Designing a minibinder for a Chromohalobacter protein

The target is an isochorismatase-like domain-containing protein from Chromohalobacter.

Target sequence: MAPRCQVLPLHPHEARDAPAALLVVAMLHTPARPKLVAPLTALLDDWRGGEGCIVHVRRFAHKPHSSCRTGHTSAGAMSCAVPLPGERVVTTHTDDAFVDTDLETWLHRHGISHLVLTGATTLGAITTLARHAQGLGFSVTVLADACADDELTDRSGFHWQAETLHELGLSLLERQGVAVLSVEELCRDC

Starting binder sequence: SSENERKIAFWQAKMLREFEKDPSLDTLLATFAQARAANPGNGEVMYPLSNYLTELIKELRSR

A model of the two together, with the target as the first chain:
């Protein structure tokens, strides 16, 4: 029997019965993201023990990080994010998993109206998916401690730290009406 | 250096002061941009200010 999606309230009374999908975005891609292992493991264990749908999003032709390469014992560092049988995998050419995939149709077929987003990067694929999903009529939650960004050097030569870009990305998402929670807050939400 | 320490203290105080007057992302980014313009290429000043910006963004989200 396929797992049923949990109701994830954006507002307890409004979203109580809304089925949800957990999207795990680019978690096996380079670079490795060890700070996400604990929150993502806890979240996936909870979701896999319940009735929620899980969708893994991969970019076509991206190399996995070294901890996931064949023959490496350290591959287990990100093993929590490896798809299990029965979990959906969507492969995309861009940061937008809705484009040129069956993701929207698949979500509707499973009665999903709410998305919980995790993975990388906060300003990249996470923001892209959140905004597109809102445009399609889905409600969206982003898990702050299960998302990350990358450092970058801007054209003036200033090095932006990954955590700064991540927090900026979360604040911009909140401005756009996306719920931002921790894994703990999500799991305790009634 | 002591000059850099004074610059950090000055800009942290200004970032906090402006944030308390108008707690918004736009205010945080505008004040940080002023600090960048005043300290071009000075990582010894700008990285502590970037860490402080991150903390104020977290504070904004907590309100």
């Amino acid at each position: 029997m396929a797992p049923r999606c949990q109701v994830l309230p954006l507002h307890p009374h409004e979203a109580r019965d809304a089925p949800a999908a957990l999207l795990v975005v680019a978690m096996l891609h380079t670079p490795a993201r060890p700070k996400l292992v604990a929150p993502l493991t806890a979240l996936l264990d909870d979701w896999r023990g319940g009735e929620g749908c899980i969708v893994h999003v991969r970019r076509f032709a991206h190399k996995p990080h070294s901890s996931c390469r064949t023959g490496h014992t350290s591959a287990g560092a990100m093993s929590c994010a490896v798809p299990l049988p029965g979990e959906r995998v969507v492969t995309t050419h861009t940061d937008d998993a809705f484009v040129d995939t069956d993701l929207e149709t698949w979500l509707h077929r499973h009665g999903i109206s709410h998305l919980v987003l995790t993975g990388a990067t906060t300003l990249g694929a996470i923001t892209t998916l959140a905004r597109h999903a809102q445009g399609l009529g889905f409600s969206v939650t982003v898990l702050a401690d299960a998302c990350a960004d990358d450092e970058l050097t801007d054209r003036s030569g200033f090095h932006w730290q990954a955590e700064t870009l991540h927090e900026l990305g979360l604040s911009l998402l909140e401005r756009q009406g996306v719920a931002v929670l921790s894994v703990e807050e999500l799991c305790r939400d009634c | 250096s002591s000059e850099n320490e004074r610059k950090i203290a000055f800009w942290q105080a200004k970032m906090l002061r402006e944030f308390e007057k108008d707690p918004s992302l736009d205010t945080l980014l505008a004040t940080f941009a002023q600090a960048r313009a005043a300290n071009p290429g000075n990582g010894e000043v700008m990285y502590p200010l970037s860490n402080y910006l991150t903390e104020l963004i977290k504070e904004l989200r907590s309100r």

All structures and binding outcomes here are computed predictions, not measurements.

1. Does the variant with F32H, L60A and R61K show enhanced affinity over the starting design? No, predicted affinity is greatly diminished, and no reliable pose emerges. In the starting binder, Phe32 on helix 2 rests against the target's Phe158 and Trp160, while Arg61 on helix 3 forms a salt bridge with the target's Glu167. Binder Leu60 has no lasting contact. Histidine may be too polar for that aromatic patch, but any of these replacements could contribute.

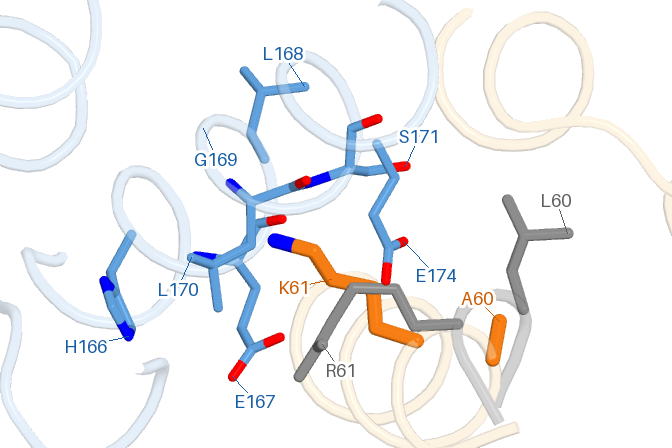
R61K and L60A overlaid on the earlier pose near target Glu167, Leu170 and Glu174, with old side chains gray, new ones orange and target residues blue. Throughout, dashed lines are the polar contacts of just the one model drawn; some don't hold up in repeat predictions, and the text doesn't count them.

2. Should I expect D26E, Y47R and S50A to boost binding? No, expect little change, so the starting design stays. On binder helix 2, Glu26 keeps the salt bridge that Asp26 made with the target's Arg175. On helix 3, position 47 only grazes target Gln161 either way, and Ala50 gives up serine's hydrogen bond to target Thr164, which suggests that bond is dispensable.

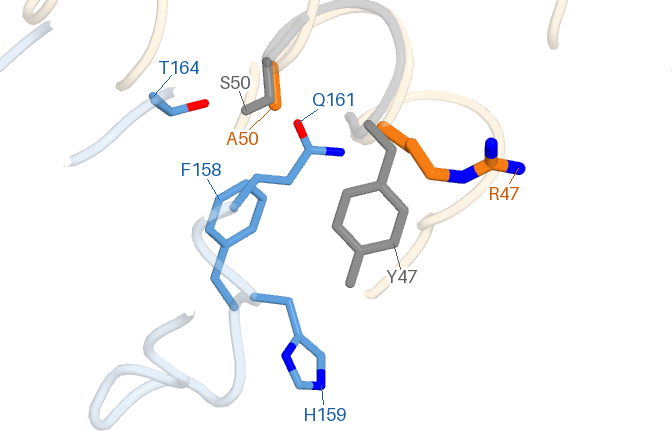
S50A and Y47R with target Phe158, His159, Gln161 and Thr164.

3. Is binding impaired by L25S and R61N? No, it is predicted to be preserved, though without a gain the starting design remains. Binder Ser25 trades leucine's packing on target Leu168, Ser171 and Leu172 for a hydrogen bond to Ser171. Binder Asn61 swaps the salt bridge for hydrogen bonds to the side chain and backbone of target Glu167. The new polar contacts may offset the losses.

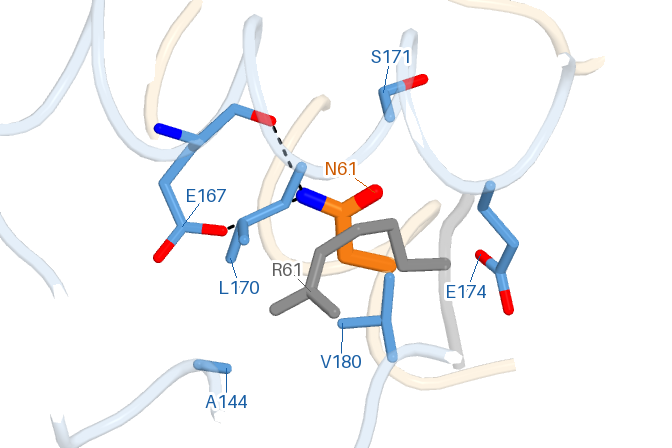
R61N with target Glu167, Leu170, Ser171 and Glu174.

4. Are D26N and R36E likely to strengthen binding? No, they probably weaken it severely, and the model cannot place the binder with confidence. Arg36, on binder helix 2, pairs with the target's Asp154, hydrogen-bonds to Ser156 and lies against Phe158. Glutamate would bring a like charge to Asp154, while binder Asn26 has no charge to offer target Arg175. Either could explain the drop.

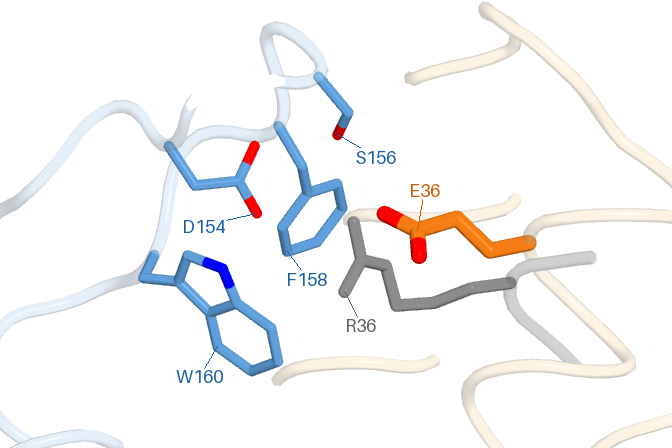
R36E with target Asp154, Ser156, Phe158 and Trp160.

5. Does combining L25V, R36K and R61E enhance affinity? No, computed affinity is sharply diminished, with no dependable pose. In the binder, Val25 shortens a packing side chain, Lys36 keeps its charge but lacks arginine's flat, hydrogen-bonding tip, and Glu61 would face the target's acidic Glu167 and Glu174. Repulsion there is plausible, though it is not tested alone.

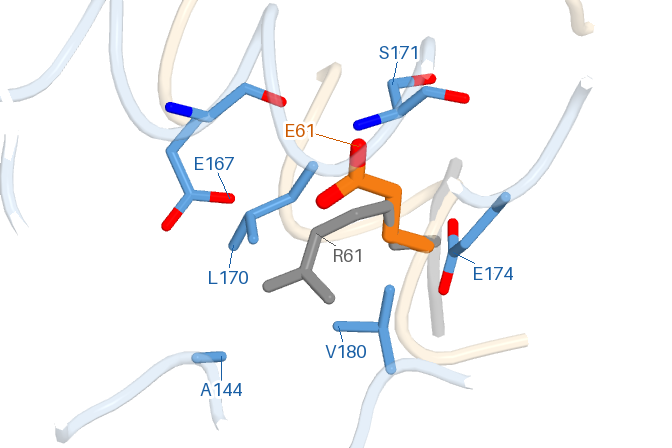
R61E overlaid on the earlier pose, with target Glu167, Leu170 and Glu174.

6. Should I expect a boost in binding from D26W and L60F? No, expect a steep decline, with the binder's placement uncertain. Tryptophan at binder position 26 cannot form the salt bridge to target Arg175. Binder Leu60 had no persistent contact, so any harm from phenylalanine might come through the binder's own fold.

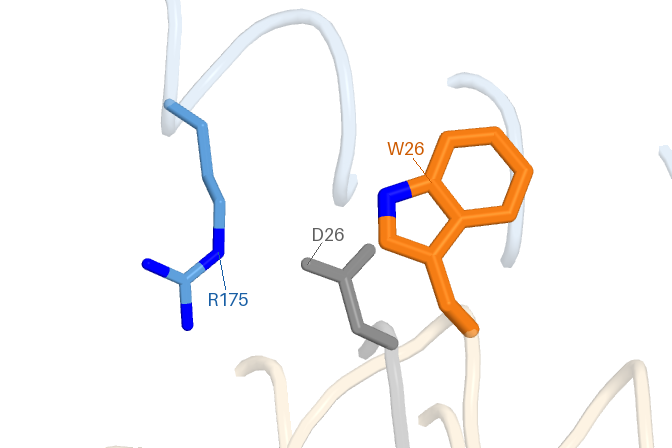
D26W with target Arg175.

7. Is binding impaired by S50T and I57L? Not at all; it is predicted to be greatly enhanced, and this becomes the best design so far. Both sit on binder helix 3, facing a target helix. Thr50 packs against the target's Thr164 where serine made a hydrogen bond. Leu57 keeps isoleucine's contact with target Glu167 and also reaches Leu168. A closer nonpolar fit is the likely reason, with the credit shared.

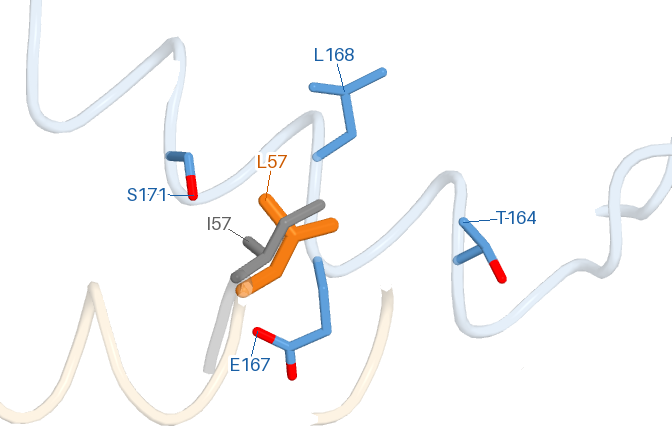
I57L with target Thr164, Glu167, Leu168 and Ser171.

8. Are F32S, N51S and L57N likely to strengthen binding over this new design? No, they probably weaken it greatly, and no convincing pose is found. Binder Ser32 and Asn57 put polar groups where nonpolar ones covered the target's Phe158, Trp160 and Leu168, which plausibly explains the loss. Binder Ser51 also shortens the side chain that hydrogen-bonded to target Gln161.

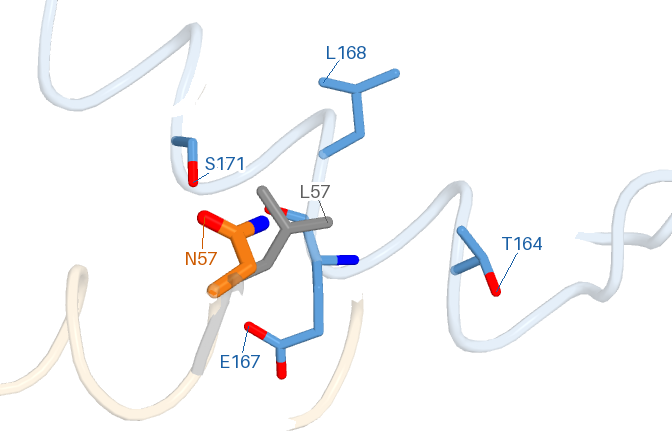
L57N overlaid on the earlier pose, with target Thr164, Glu167 and Leu168.

9. Does the D26A and F32L variant show enhanced affinity over the best design so far? No, modelled affinity is much diminished. Binder Ala26 loses the salt bridge to target Arg175, and binder Leu32 still meets target Trp160 but no longer Phe158. Other binder residues pick up contacts along that target strand, apparently too little to compensate.

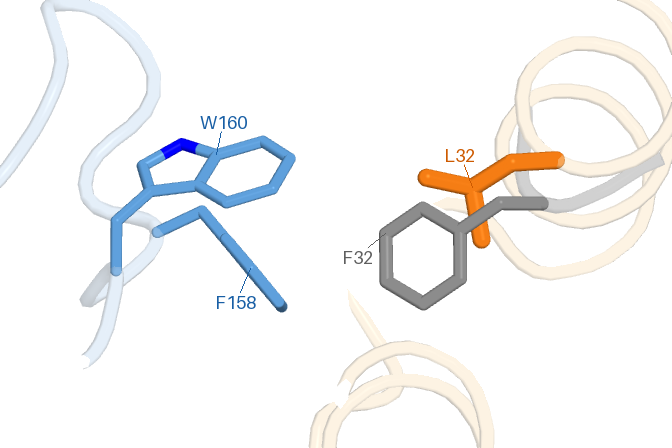
F32L with target Phe158 and Trp160.

10. Should I expect D26E and T50P to boost binding? No, expect a large decline. Binder Glu26 retains the bridge to target Arg175 and was tolerated in trial 2, so suspicion falls on Pro50. It still contacts the target, at Phe158 and Thr164, but proline lacks a backbone NH and may distort binder helix 3.

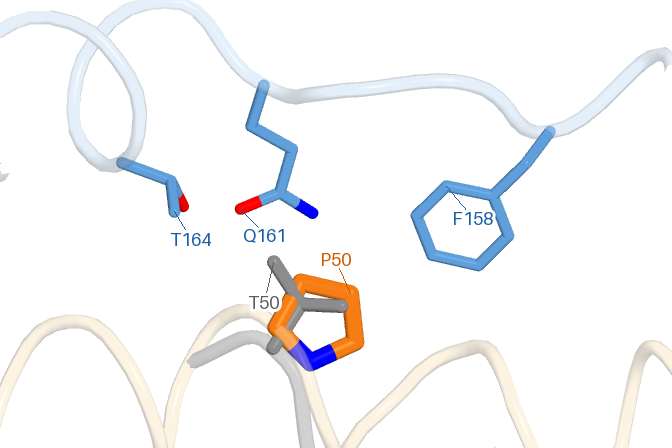
T50P with target Phe158, Gln161 and Thr164.

11. Is binding impaired by R36N, Y47H and T54A? Yes, it is predicted to be badly impaired. Binder Asn36 loses arginine's hold on target Asp154, Ser156 and Phe158. Ala54, on binder helix 3, still touches target Thr164 but gives up the hydrogen bond to it and the packing on Glu163. Binder His47 only brushes the surface, so the other replacements seem likelier causes.

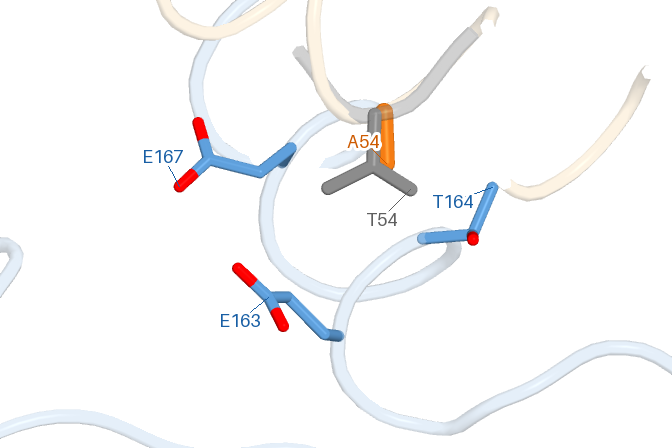
T54A with target Glu163, Thr164 and Glu167.

12. Are F32L and K58E likely to strengthen binding? No, they probably weaken it drastically, leaving no trustworthy pose. Lys58, on binder helix 3, forms a salt bridge with target Glu163 and lies against Glu167, so glutamate would be expected to repel both. Binder Leu32 also removes the aromatic ring, as in trial 9.

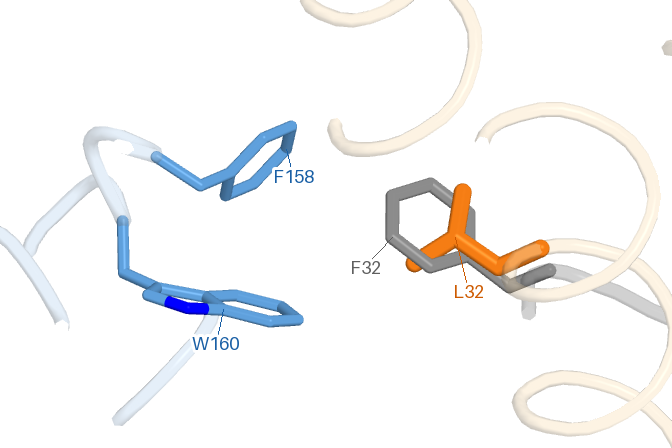
F32L overlaid on the earlier pose, with target Phe158 and Trp160.

13. Do F10Y, P48A and N51D enhance affinity over the best design so far? No, predicted affinity is comparable, and they are not kept. Binder positions 10, on helix 1, and 48, on helix 3, make no sustained target contact before or after. Binder Asp51 loses asparagine's hydrogen bond to Gln161 in a target loop, apparently at little cost.

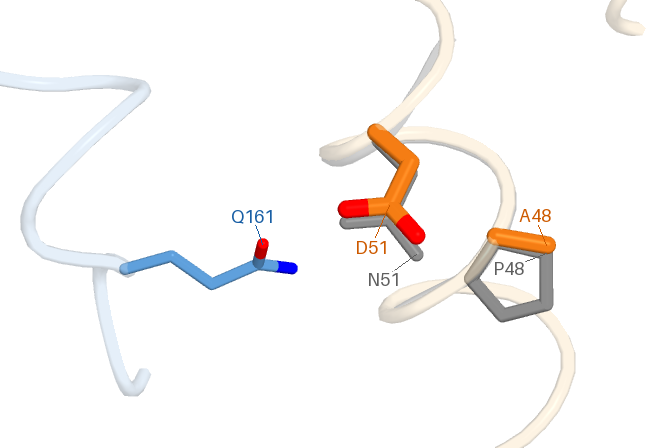
N51D and P48A with target Gln161.

14. Should I expect D26G and L53E to boost binding? No, expect a major decline and no well-defined pose. Binder Gly26 removes the partner of target Arg175 and may loosen helix 2. Leu53, on binder helix 3, lightly touches target Trp160 and Thr164, and a charge may be costly in that largely nonpolar setting.

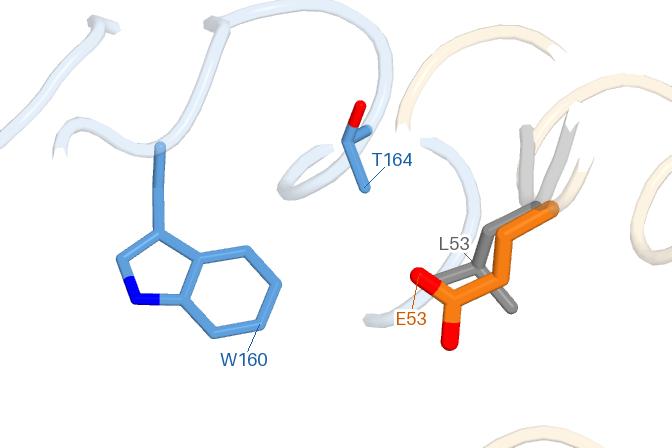
L53E overlaid on the earlier pose, with target Trp160 and Thr164.

15. Is binding impaired by L29Y and L53Q? Yes, heavily in the prediction, which settles on no reliable pose. Leu29, on binder helix 2, rests on target Leu168, where tyrosine may be too bulky. Binder Gln53 again makes that position polar, this time without a charge. Their effects cannot be separated.

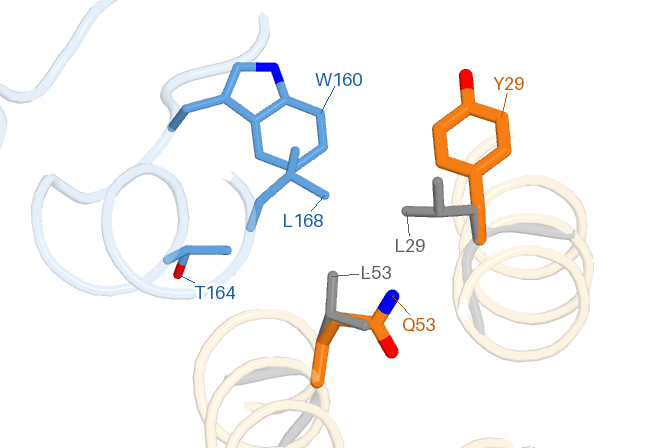
L29Y and L53Q overlaid on the earlier pose, with target Trp160, Thr164 and Leu168.

16. Are R36I and T50I likely to strengthen binding? No, they probably weaken it a great deal. Binder Ile50 extends its packing from target Thr164 to Phe158 and Gln161, but binder Ile36 loses all of arginine's contacts. Every variant lacking Arg36 has fared poorly, making that loss the likelier cause.

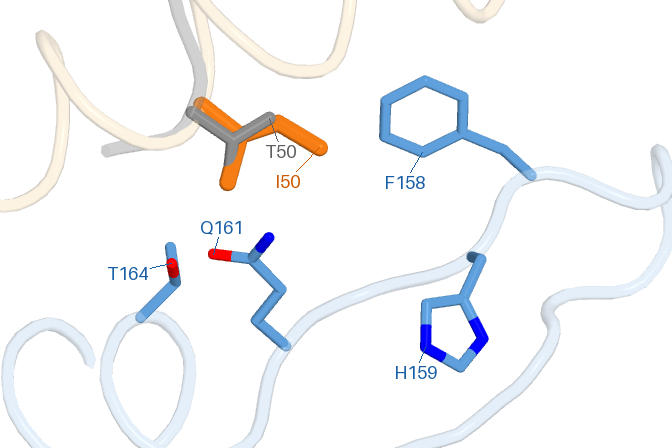
T50I with target Phe158, Gln161 and Thr164.

17. Does the variant with F32W, N51T and S62R show enhanced affinity? Yes, predicted affinity is enhanced, and all of them are carried forward. Binder Trp32 covers target Phe158 and Trp160 with a larger ring system than phenylalanine. Binder Tyr47 now packs on target Phe158 and His159 and hydrogen-bonds to the His159 backbone, while binder Leu29 slips off target Leu168. Binder Thr51 only skims target Gln161, and Arg62 on helix 3 makes no stable contact. Tryptophan is thus a plausible, unproven source of the gain.

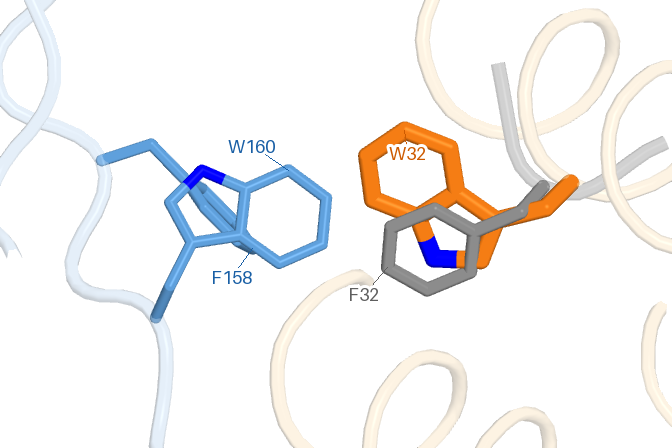
F32W with target Phe158 and Trp160.

The best design overall carries F32W, S50T, N51T, I57L and S62R. It has a confidently modelled interface and is predicted to bind far better than the starting design.

Final binder sequence: SSENERKIAFWQAKMLREFEKDPSLDTLLATWAQARAANPGNGEVMYPLTTYLTELLKELRRR

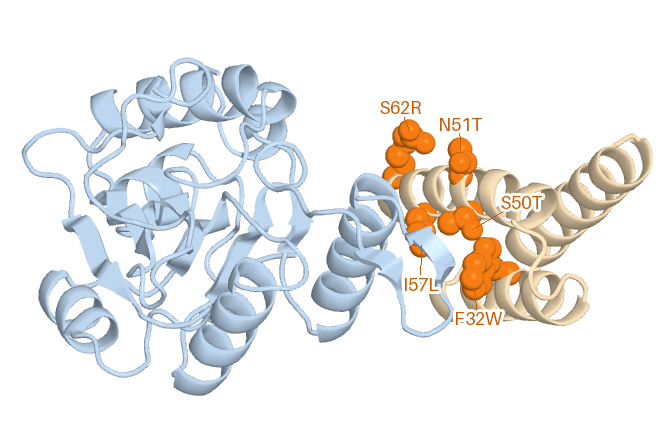
The final complex, with the target pale blue, the binder pale orange and side chains that differ from the start as orange spheres.

What does this target want from a binder? Replacements always came in groups, so each preference is an inference. On binder helix 2, the predictions favor a large aromatic residue at 32 over the target's Phe158 and Trp160, arginine at 36 for Asp154 and Ser156, and aspartate or glutamate at 26 for Arg175.

On binder helix 3, they favor Met46 and Tyr47 against target Phe158, threonines at 50 and 54 against Thr164, and leucine at 57 reaching Leu168. The target's Glu163 and Glu167 suit binder Lys58 and Arg61, although asparagine at 61 was tolerated alongside Ser25. Binder position 51 appears not to need its hydrogen bond.

The predictions argue against binder residues that are smaller or more polar at 32, anything but arginine at 36, uncharged at 26, polar at 53 or 57, or acidic at 58 or 61. Proline at 50 and tyrosine at 29 also look risky.